The target was lipoprotein LppJ from an unclassified Mycobacterium: MVVDRLHSTPADALDHPANPVSDDQSKAQVVQSAQNIVTATGLQVSSAGYSLMSCKDRDDPPYQGSIYLTFSVPPAATADTYITRIAATLTGDGWAEGLPPNNHAFAKTLTRDGITAIVYRHDDEPRLGVLRVYGQCRNMNDHRRDATAWTDITDQFAATH

The starting design was an 85-residue minibinder: MEEIIEYFKERMGDMDEAEFREAMRKYFYRNRKYFRENYSEEDMQQLIKRIIYAYSDLKGLTPLEEQDDVFYMDDFYQRYIKTPQ

Here is the predicted structure of the unmutated complex.
């Protein structure tokens, strides 16, 4: 199993992705994956945002879809035990566990079908966790001269159970 | 927008990441009505990015650390600045 960095594809391969995708496809890829995660784990979503994110440097193509989603940790659980259960649920649902990023001790990194999910404790809100979802680096549309703004997509994540 | 970026650049050198986030939270929250009235969502996101990129360049953050700060402040903006509390 190989754990990719969030933007970890060699620069040369990033310039020539197989089957480039549209902005809408980049978004759909991560929204559908995040919705599947929320359904599988039962997360109580507090907020969610979407943007395109460069796979190379701040503004250069290619891009991947990216989601930043916060969720409530149940009162009876610690964040760490809840995150461990989330990771276990996802590995039972076909995700492969990898190495966590350096800047989030005890984070869980999971991959499936070229999609990366990272789950960790919110840095300031002890009753919140964070789910980040990153799509495939296949969007070659040029956004260097326009803004790729965050879009509030919280309404696409209905409460589950 | 440039004046706000310079305000942070003059002060951020002595801040660790927690202090930097707190300084950003306090500044935007204190002035939230001004930002709702005078900045589009796109303008706010650009301002947040530019301040964080300046901090990142100064402190040598990794791309992941830089992106964590951007996502953190976008989340704060969405919850506490964009909508009235």
């Amino acid at each position: 199993m190989v754990v990719d960095r969030l933007h970890s594809t060699p620069a040369d391969a990033l310039d020539h992705p197989a089957n480039p995708v549209s902005d809408d496809q980049s978004k759909a890829q991560v929204v559908q994956s995040a919705q599947n995660i929320v359904t599988a784990t039962g997360l109580q979503v507090s907020s969610a945002g979407y943007s395109l994110m460069s796979c190379k440097d701040r503004d250069d193509p290619p891009y991947q879809g990216s989601i930043y989603l916060t969720f409530s940790v149940p009162p009876a659980a610690t964040a760490d035990t809840y995150i461990t259960r989330i990771a276990a649920t996802l590995t039972g649902d076909g995700w492969a566990e990898g190495l966590p990023p350096n800047n989030h001790a005890f984070a869980k990194t999971l991959t499936r079908d070229g999609i990366t999910a990272i789950v960790y404790r919110h840095d300031d809100e002890p009753r919140l966790g964070v789910l980040r979802v990153y799509g495939q680096c296949r969007n070659m549309n040029d956004h260097r001269r326009d803004a790729t703004a965050w879009t509030d997509i919280t309404d696409q994540f209905a409460a589950t159970h | 927008m440039e004046e706000i970026i310079e305000y942070f650049k003059e002060r951020m050198g002595d801040m660790d990441e927690a202090e930097f986030r707190e300084a950003m939270r306090k500044y935007f929250y204190r002035n939230r009505k001004y930002f709702r009235e005078n900045y589009s969502e796109e303008d706010m996101q650009q301002l947040i990015k530019r301040i964080i990129y300046a901090y990142s360049d100064l402190k040598g953050l990794t791309p992941l650390e830089e992106q964590d700060d951007v996502f953190y402040m976008d989340d704060f903006y969405q919850r506490y600045i964009k909508t009235p509390q």

Every structure and binding change described here was predicted by a computational model, and none was observed in an experiment.

The first design carried D74I/Q78N, in the binder's fourth helix. D74 had rested against the target's W150 and hydrogen-bonded to it, while Q78 had only grazed the target's D152. The pair was superior by the score and became the working design. Both I74 and N78 now lay against W150. A nonpolar isoleucine may suit that ring better than a charged aspartate, though either substitution could have supplied the gain.

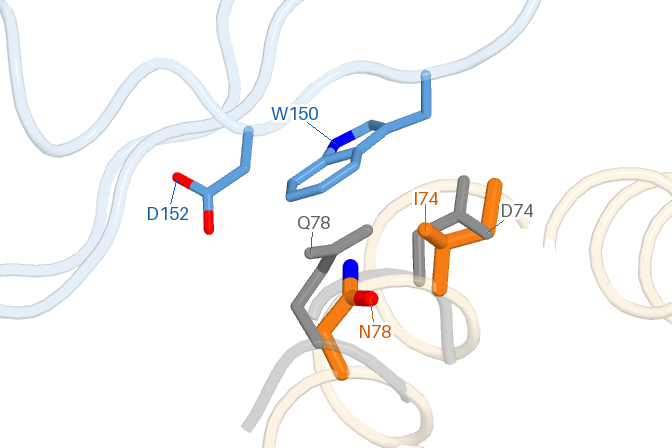
D74I/Q78N beside target W150 and D152, with old side chains in gray, new ones in orange and target residues in blue. The close-ups each come from a single predicted structure, whose polar contacts are dashed; the description keeps to bonds found in a majority of the models.

Next came Y53D/E65Y. Y53 had leaned on the target's R58, with a backbone hydrogen bond as well, and E65 had touched the target's N103. Predicted stability was essentially unchanged, so the working design stood. Y65 reached target N102 and N103, but D53 found no lasting partner, and binder E66 lost its salt bridge to R58. Gains and losses may have cancelled.

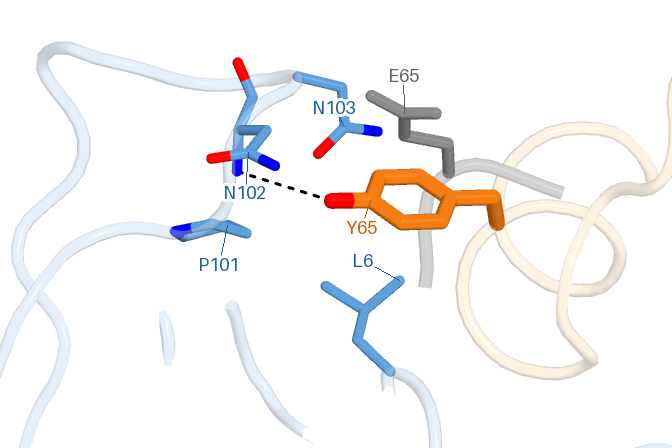
E65Y beside target P101, N102 and N103.

Q45L/Y72K replaced a glutamine bonded to the backbone of target W150 and a tyrosine lying against target H122 and D124. This design was inferior by the score. K72 kept H122 and formed a salt bridge with target D123, while L45 hardly reached the surface. The new ion pair apparently could not repay the lost hydrogen bonds.

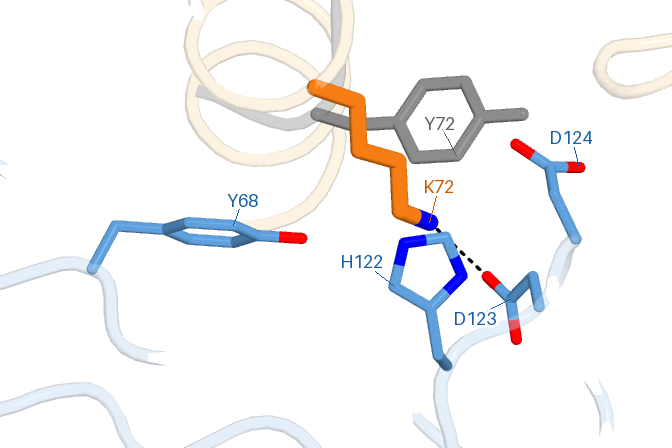
Y72K among target Y68, H122, D123 and D124.

In R25E/R79Y, two binder arginines changed. R25 had formed a salt bridge with target D124, and R79 had hydrogen-bonded to target S47 and T70. The substitutions were predicted to destabilize the complex greatly, and the binder could not be placed reliably. Glutamate might repel D124, and tyrosine might fit poorly where a flexible arginine had been, but the two effects could not be separated.

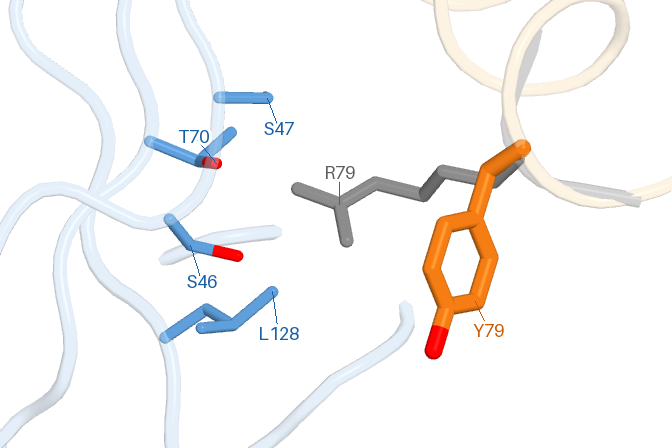
R79Y laid onto the earlier design's pose, near target S46, S47 and T70.

R21H/K49Q altered the binder's salt bridge to target D123 and its hydrogen bond to the backbone of target T148, respectively. By the score it was level with the working design, which stayed in place. H21 only brushed D123, while Q49 still bonded to T148. The R21 salt bridge therefore seemed dispensable, at least in this pairing.

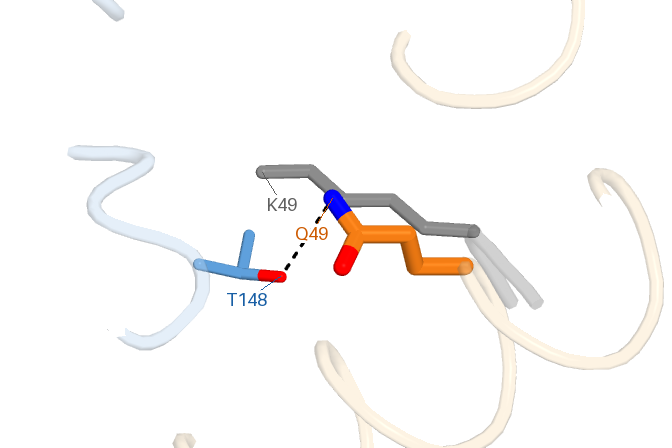
K49Q next to target T148.

Y53R/E65Y returned to the tyrosine on target R58 and the glutamate on target N103. This combination was predicted to stabilize the complex and was carried forward. R53 formed a salt bridge with target D59, despite the like charge of R58 nearby, and Y65 hydrogen-bonded to target N102. Since Y53D/E65Y differed only at position 53, arginine was favored over aspartate there, plausibly because it complemented D59.

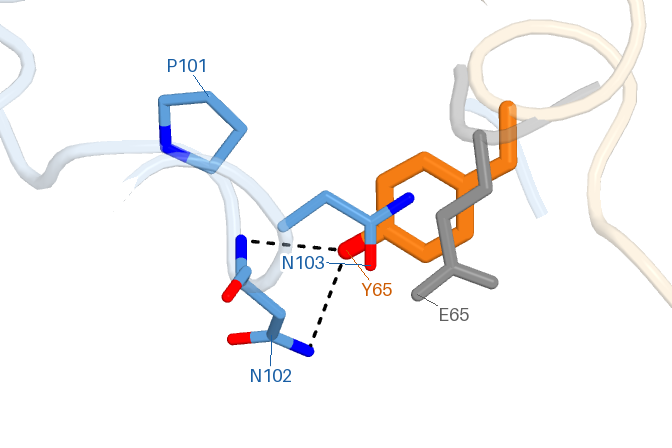
E65Y with the target loop residues P101, N102 and N103.

On that background came Y65Q/F71V. Y65 had engaged target N102 and N103, and F71 had nestled among target S51, Y68, R132 and W150. The result was inferior by the score. Q65 scarcely met N103, and V71 retained only Y68 and W150. Valine was probably too small to fill the ring's space, although the loss at position 65 may also have counted.

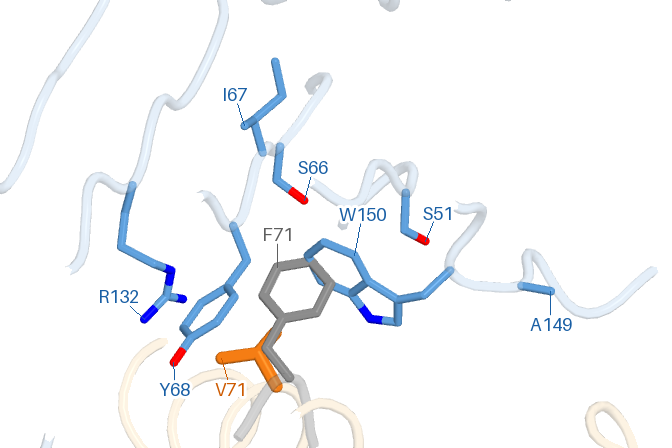
F71V amid target S51, Y68, R132 and W150.

The next design was K49Y/D68S. K49 had bonded to the backbone of target D146 and touched A149. D68 had hydrogen-bonded to target H104 and Y120 and paired with the charge of R132. A large destabilization was predicted, with no trustworthy arrangement of the complex. Serine, short and neutral, seemed unlikely to sustain the aspartate's network, though Y49 could have shared the blame.

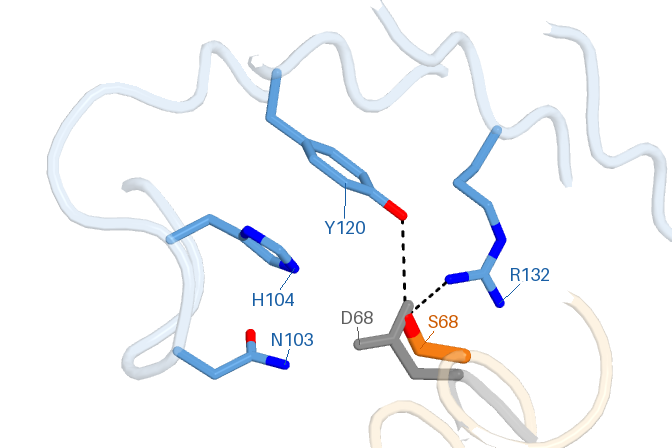
D68S near target H104, Y120 and R132.

D68G/D75L changed that same aspartate together with D75, which had hydrogen-bonded to target S47 and rested on target Y68. By the score, this design was far inferior. Its position on the target was too uncertain to yield contacts. Neither glycine nor leucine offers a polar side chain, so two anchoring points may have gone at once.

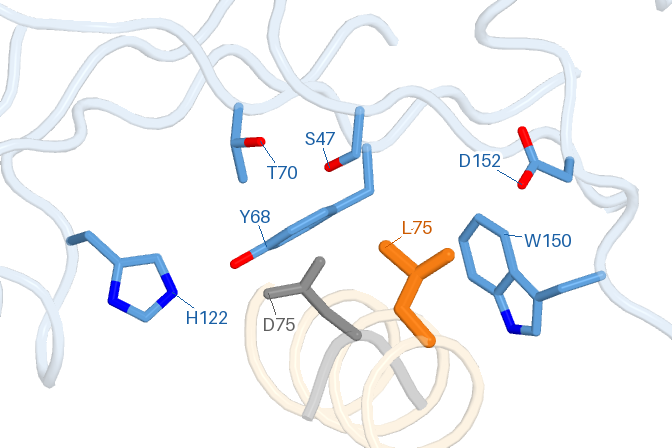
D75L near target S47, Y68, T70 and W150.

E42N/D75L paired the same change at the aspartate facing target S47 with one at E42, which had only skimmed target A147. It too was predicted to destabilize the complex severely, and no dependable pose emerged. Because binder D68 was intact and E42 had been marginal, suspicion fell on D75L, though it was never tested alone.

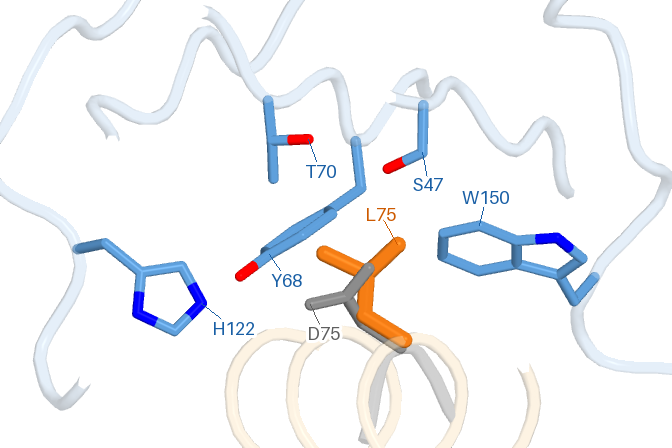
D75L laid onto the earlier design's pose, beside target S47, Y68 and W150.

With Q46Y/Y65R, the residues replaced were a glutamine at the fringe of target A147 and the tyrosine on target N102 and N103. The design proved far inferior by the score. Y46 made no consistent contact, and R65 bonded instead to target H104, a partner of binder D68. Binder Q45 and K49 also lost bonds to the backbone of target A149 and D146. These shifts did not clearly explain so large a drop.

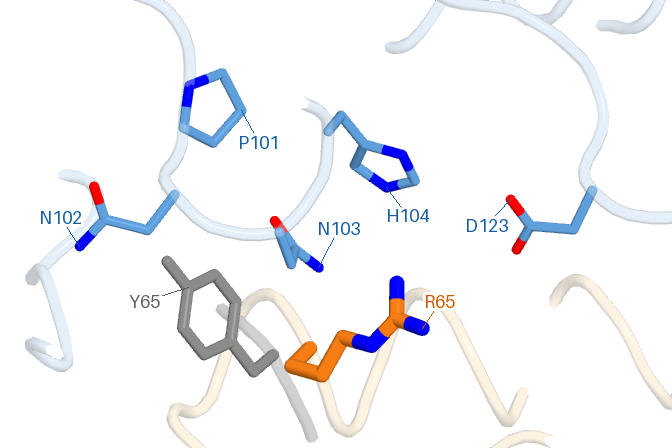
Y65R alongside target N102, N103 and H104.

R21F/K49M exchanged the arginine paired with target D123 and the lysine bonded to the backbone of target D146. The prediction was a strongly destabilized complex. Neither new side chain held on to the target. Since the polar pair R21H/K49Q had been tolerated in an earlier working design, the likely problem was putting nonpolar groups where hydrogen bonding was useful.

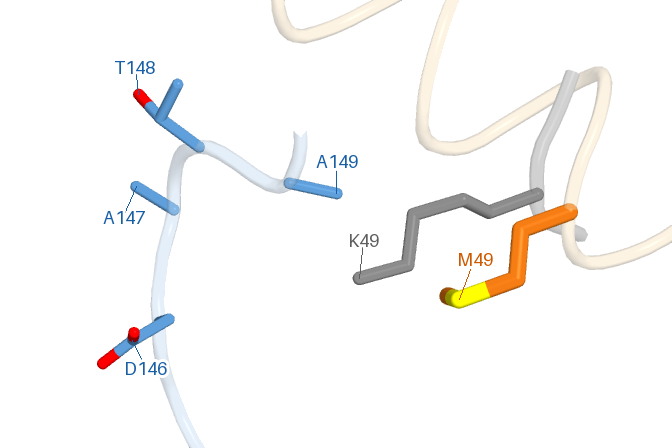
K49M beside target D146, A147, T148 and A149.

Then came E17G/F71I. E17 had no regular target partner, whereas F71 had sat among target S51, Y68, R132 and W150. This design was much inferior by the score, and its binding geometry was unresolved. As with valine, a branched side chain may have been a poor replacement for the flat ring. Glycine could also have loosened the binder's second helix.

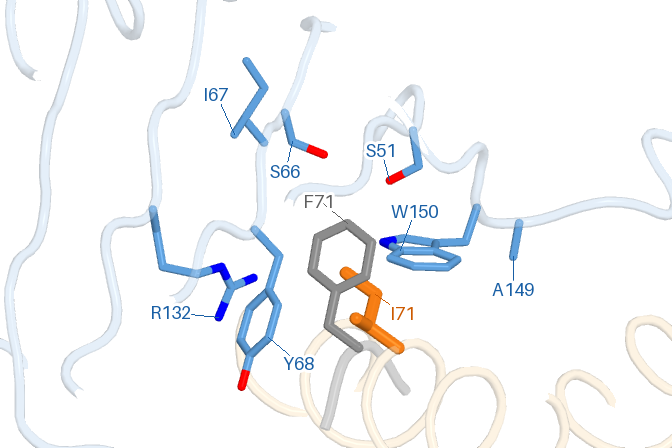
F71I surrounded by target S51, Y68, R132 and W150.

In N78M/Y80N, the old asparagine had by now only lightly touched target W150, and the tyrosine had hydrogen-bonded to target E125. Together the substitutions were predicted to destabilize the complex considerably. M78 remained peripheral, and N80 had no stable partner. Asparagine was probably too short to reach E125, and methionine seemed to add little in return.

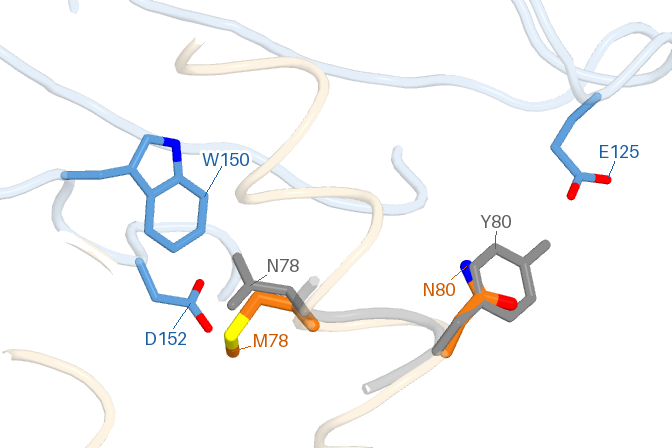
N78M/Y80N with target E125, W150 and D152.

R25L/D68A changed the arginine paired with target D124 and the aspartate held by target H104, Y120 and R132. It came out far inferior by the score, without a credible placement on the target. Neither new side chain could form a salt bridge. Every design altering either position had fared similarly, suggesting that both charges mattered, though neither was changed alone.

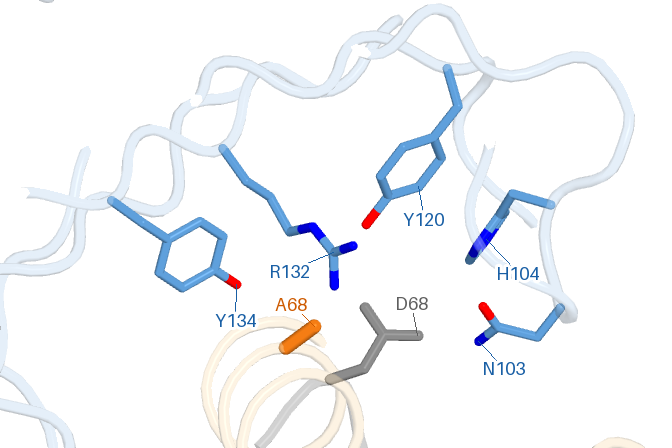
D68A facing target H104, Y120 and R132.

R53Y/Q67N put tyrosine back in place of the arginine paired with target D59. It also shortened Q67, which had lain on target M53 and hydrogen-bonded to target S66, R132 and Y134. The complex was predicted to be greatly destabilized. Y53 returned to target R58, while N67 kept only M53. One methylene less apparently left the amide short of its partners, and losing the salt bridge may have added to the cost.

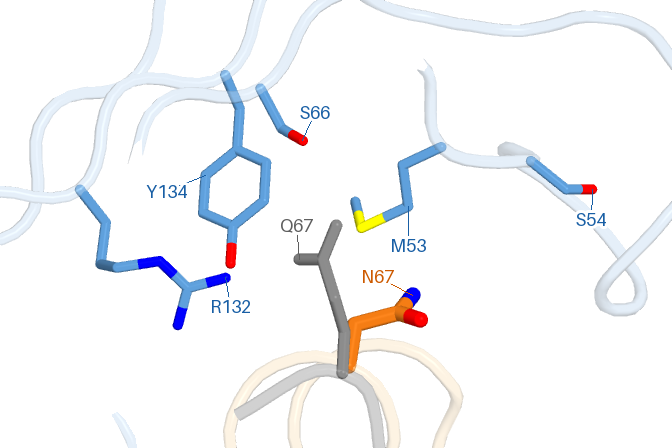
Q67N among target M53, S66, R132 and Y134.

L64R/Y65E replaced a leucine touching target D4, M53 and Y134, along with the tyrosine on target N102 and N103. Superior by the score, it became the working design. R64 still lay against M53 and Y134, and E65 against N103. Binder Q67, F71 and D75 gained contacts with target L52, Y50 and W150, respectively. Arginine's long stem may have stood in for leucine while the helix settled more closely. Neither substitution could be credited alone, but tyrosine was evidently not required at position 65.

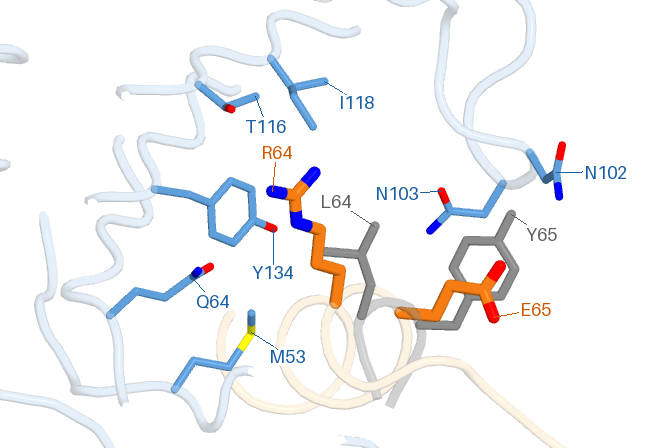
L64R/Y65E near target M53, N102, N103 and Y134.

E42K/N78A followed, changing a glutamate that now rested on target A147 and an asparagine that grazed target W150. The pair was predicted to destabilize the complex sharply and was set aside. K42 only skirted target A147 and T148, and A78 made no persistent contact. Binder Q67 and F71 lost some contacts too, so changes at the edge may have disturbed the center, though the structure did not show how.

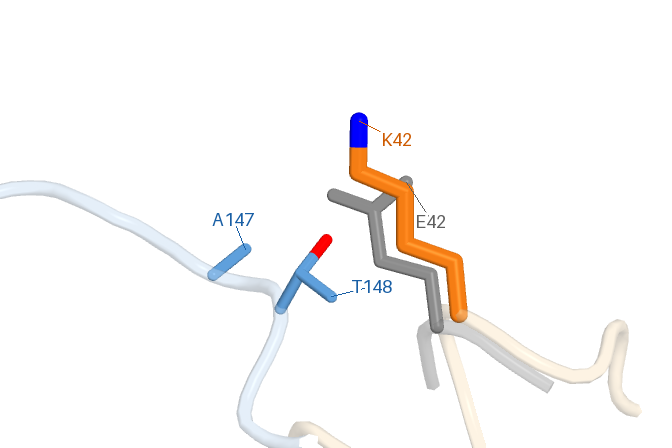
E42K beside target A147 and T148.

The best design overall was the one produced by L64R/Y65E. It was far superior to the start by the score, and its interface was confidently predicted. With position 65 back at glutamate, it differed from the start by Y53R/L64R/D74I/Q78N.

Its sequence was: MEEIIEYFKERMGDMDEAEFREAMRKYFYRNRKYFRENYSEEDMQQLIKRIIRAYSDLKGLTPREEQDDVFYMIDFYNRYIKTPQ

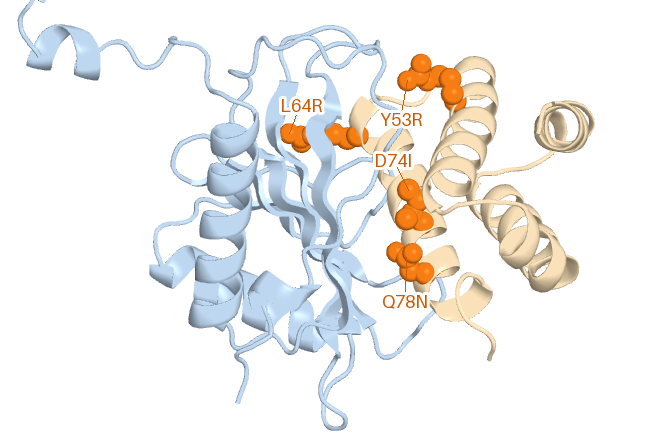
The whole final complex, with the target in pale blue, the binder in pale orange and the side chains of Y53R/L64R/D74I/Q78N as orange spheres.

So what did LppJ want from a binder? The predictions favored an interface centered on the fourth helix, with aromatic F71 against target Y68, R132 and W150, and nonpolar I74 beside that tryptophan. Around this core they favored polar side chains of suitable length and charge: Q67 reaching target S66 and R132, D68 meeting target H104, Y120 and R132, and D75 and R79 bonding to target S47. The binder's Y72, Y80 and R25 engaged the target's acidic loop at D124 and E125.

Toward the edges, the predictions favored arginine at binder positions 53 and 64, and hydrogen-bond donors at 45 and 49 for the target loop from D146 to W150. Position 65 accepted glutamate or tyrosine, depending on its neighbors. Although the evidence came from paired substitutions, the predictions argued against shrinking F71, shortening Q67 or Y80, removing the charge of R25, D68, D75 or R79, and assuming that a lightly touching residue was free to change.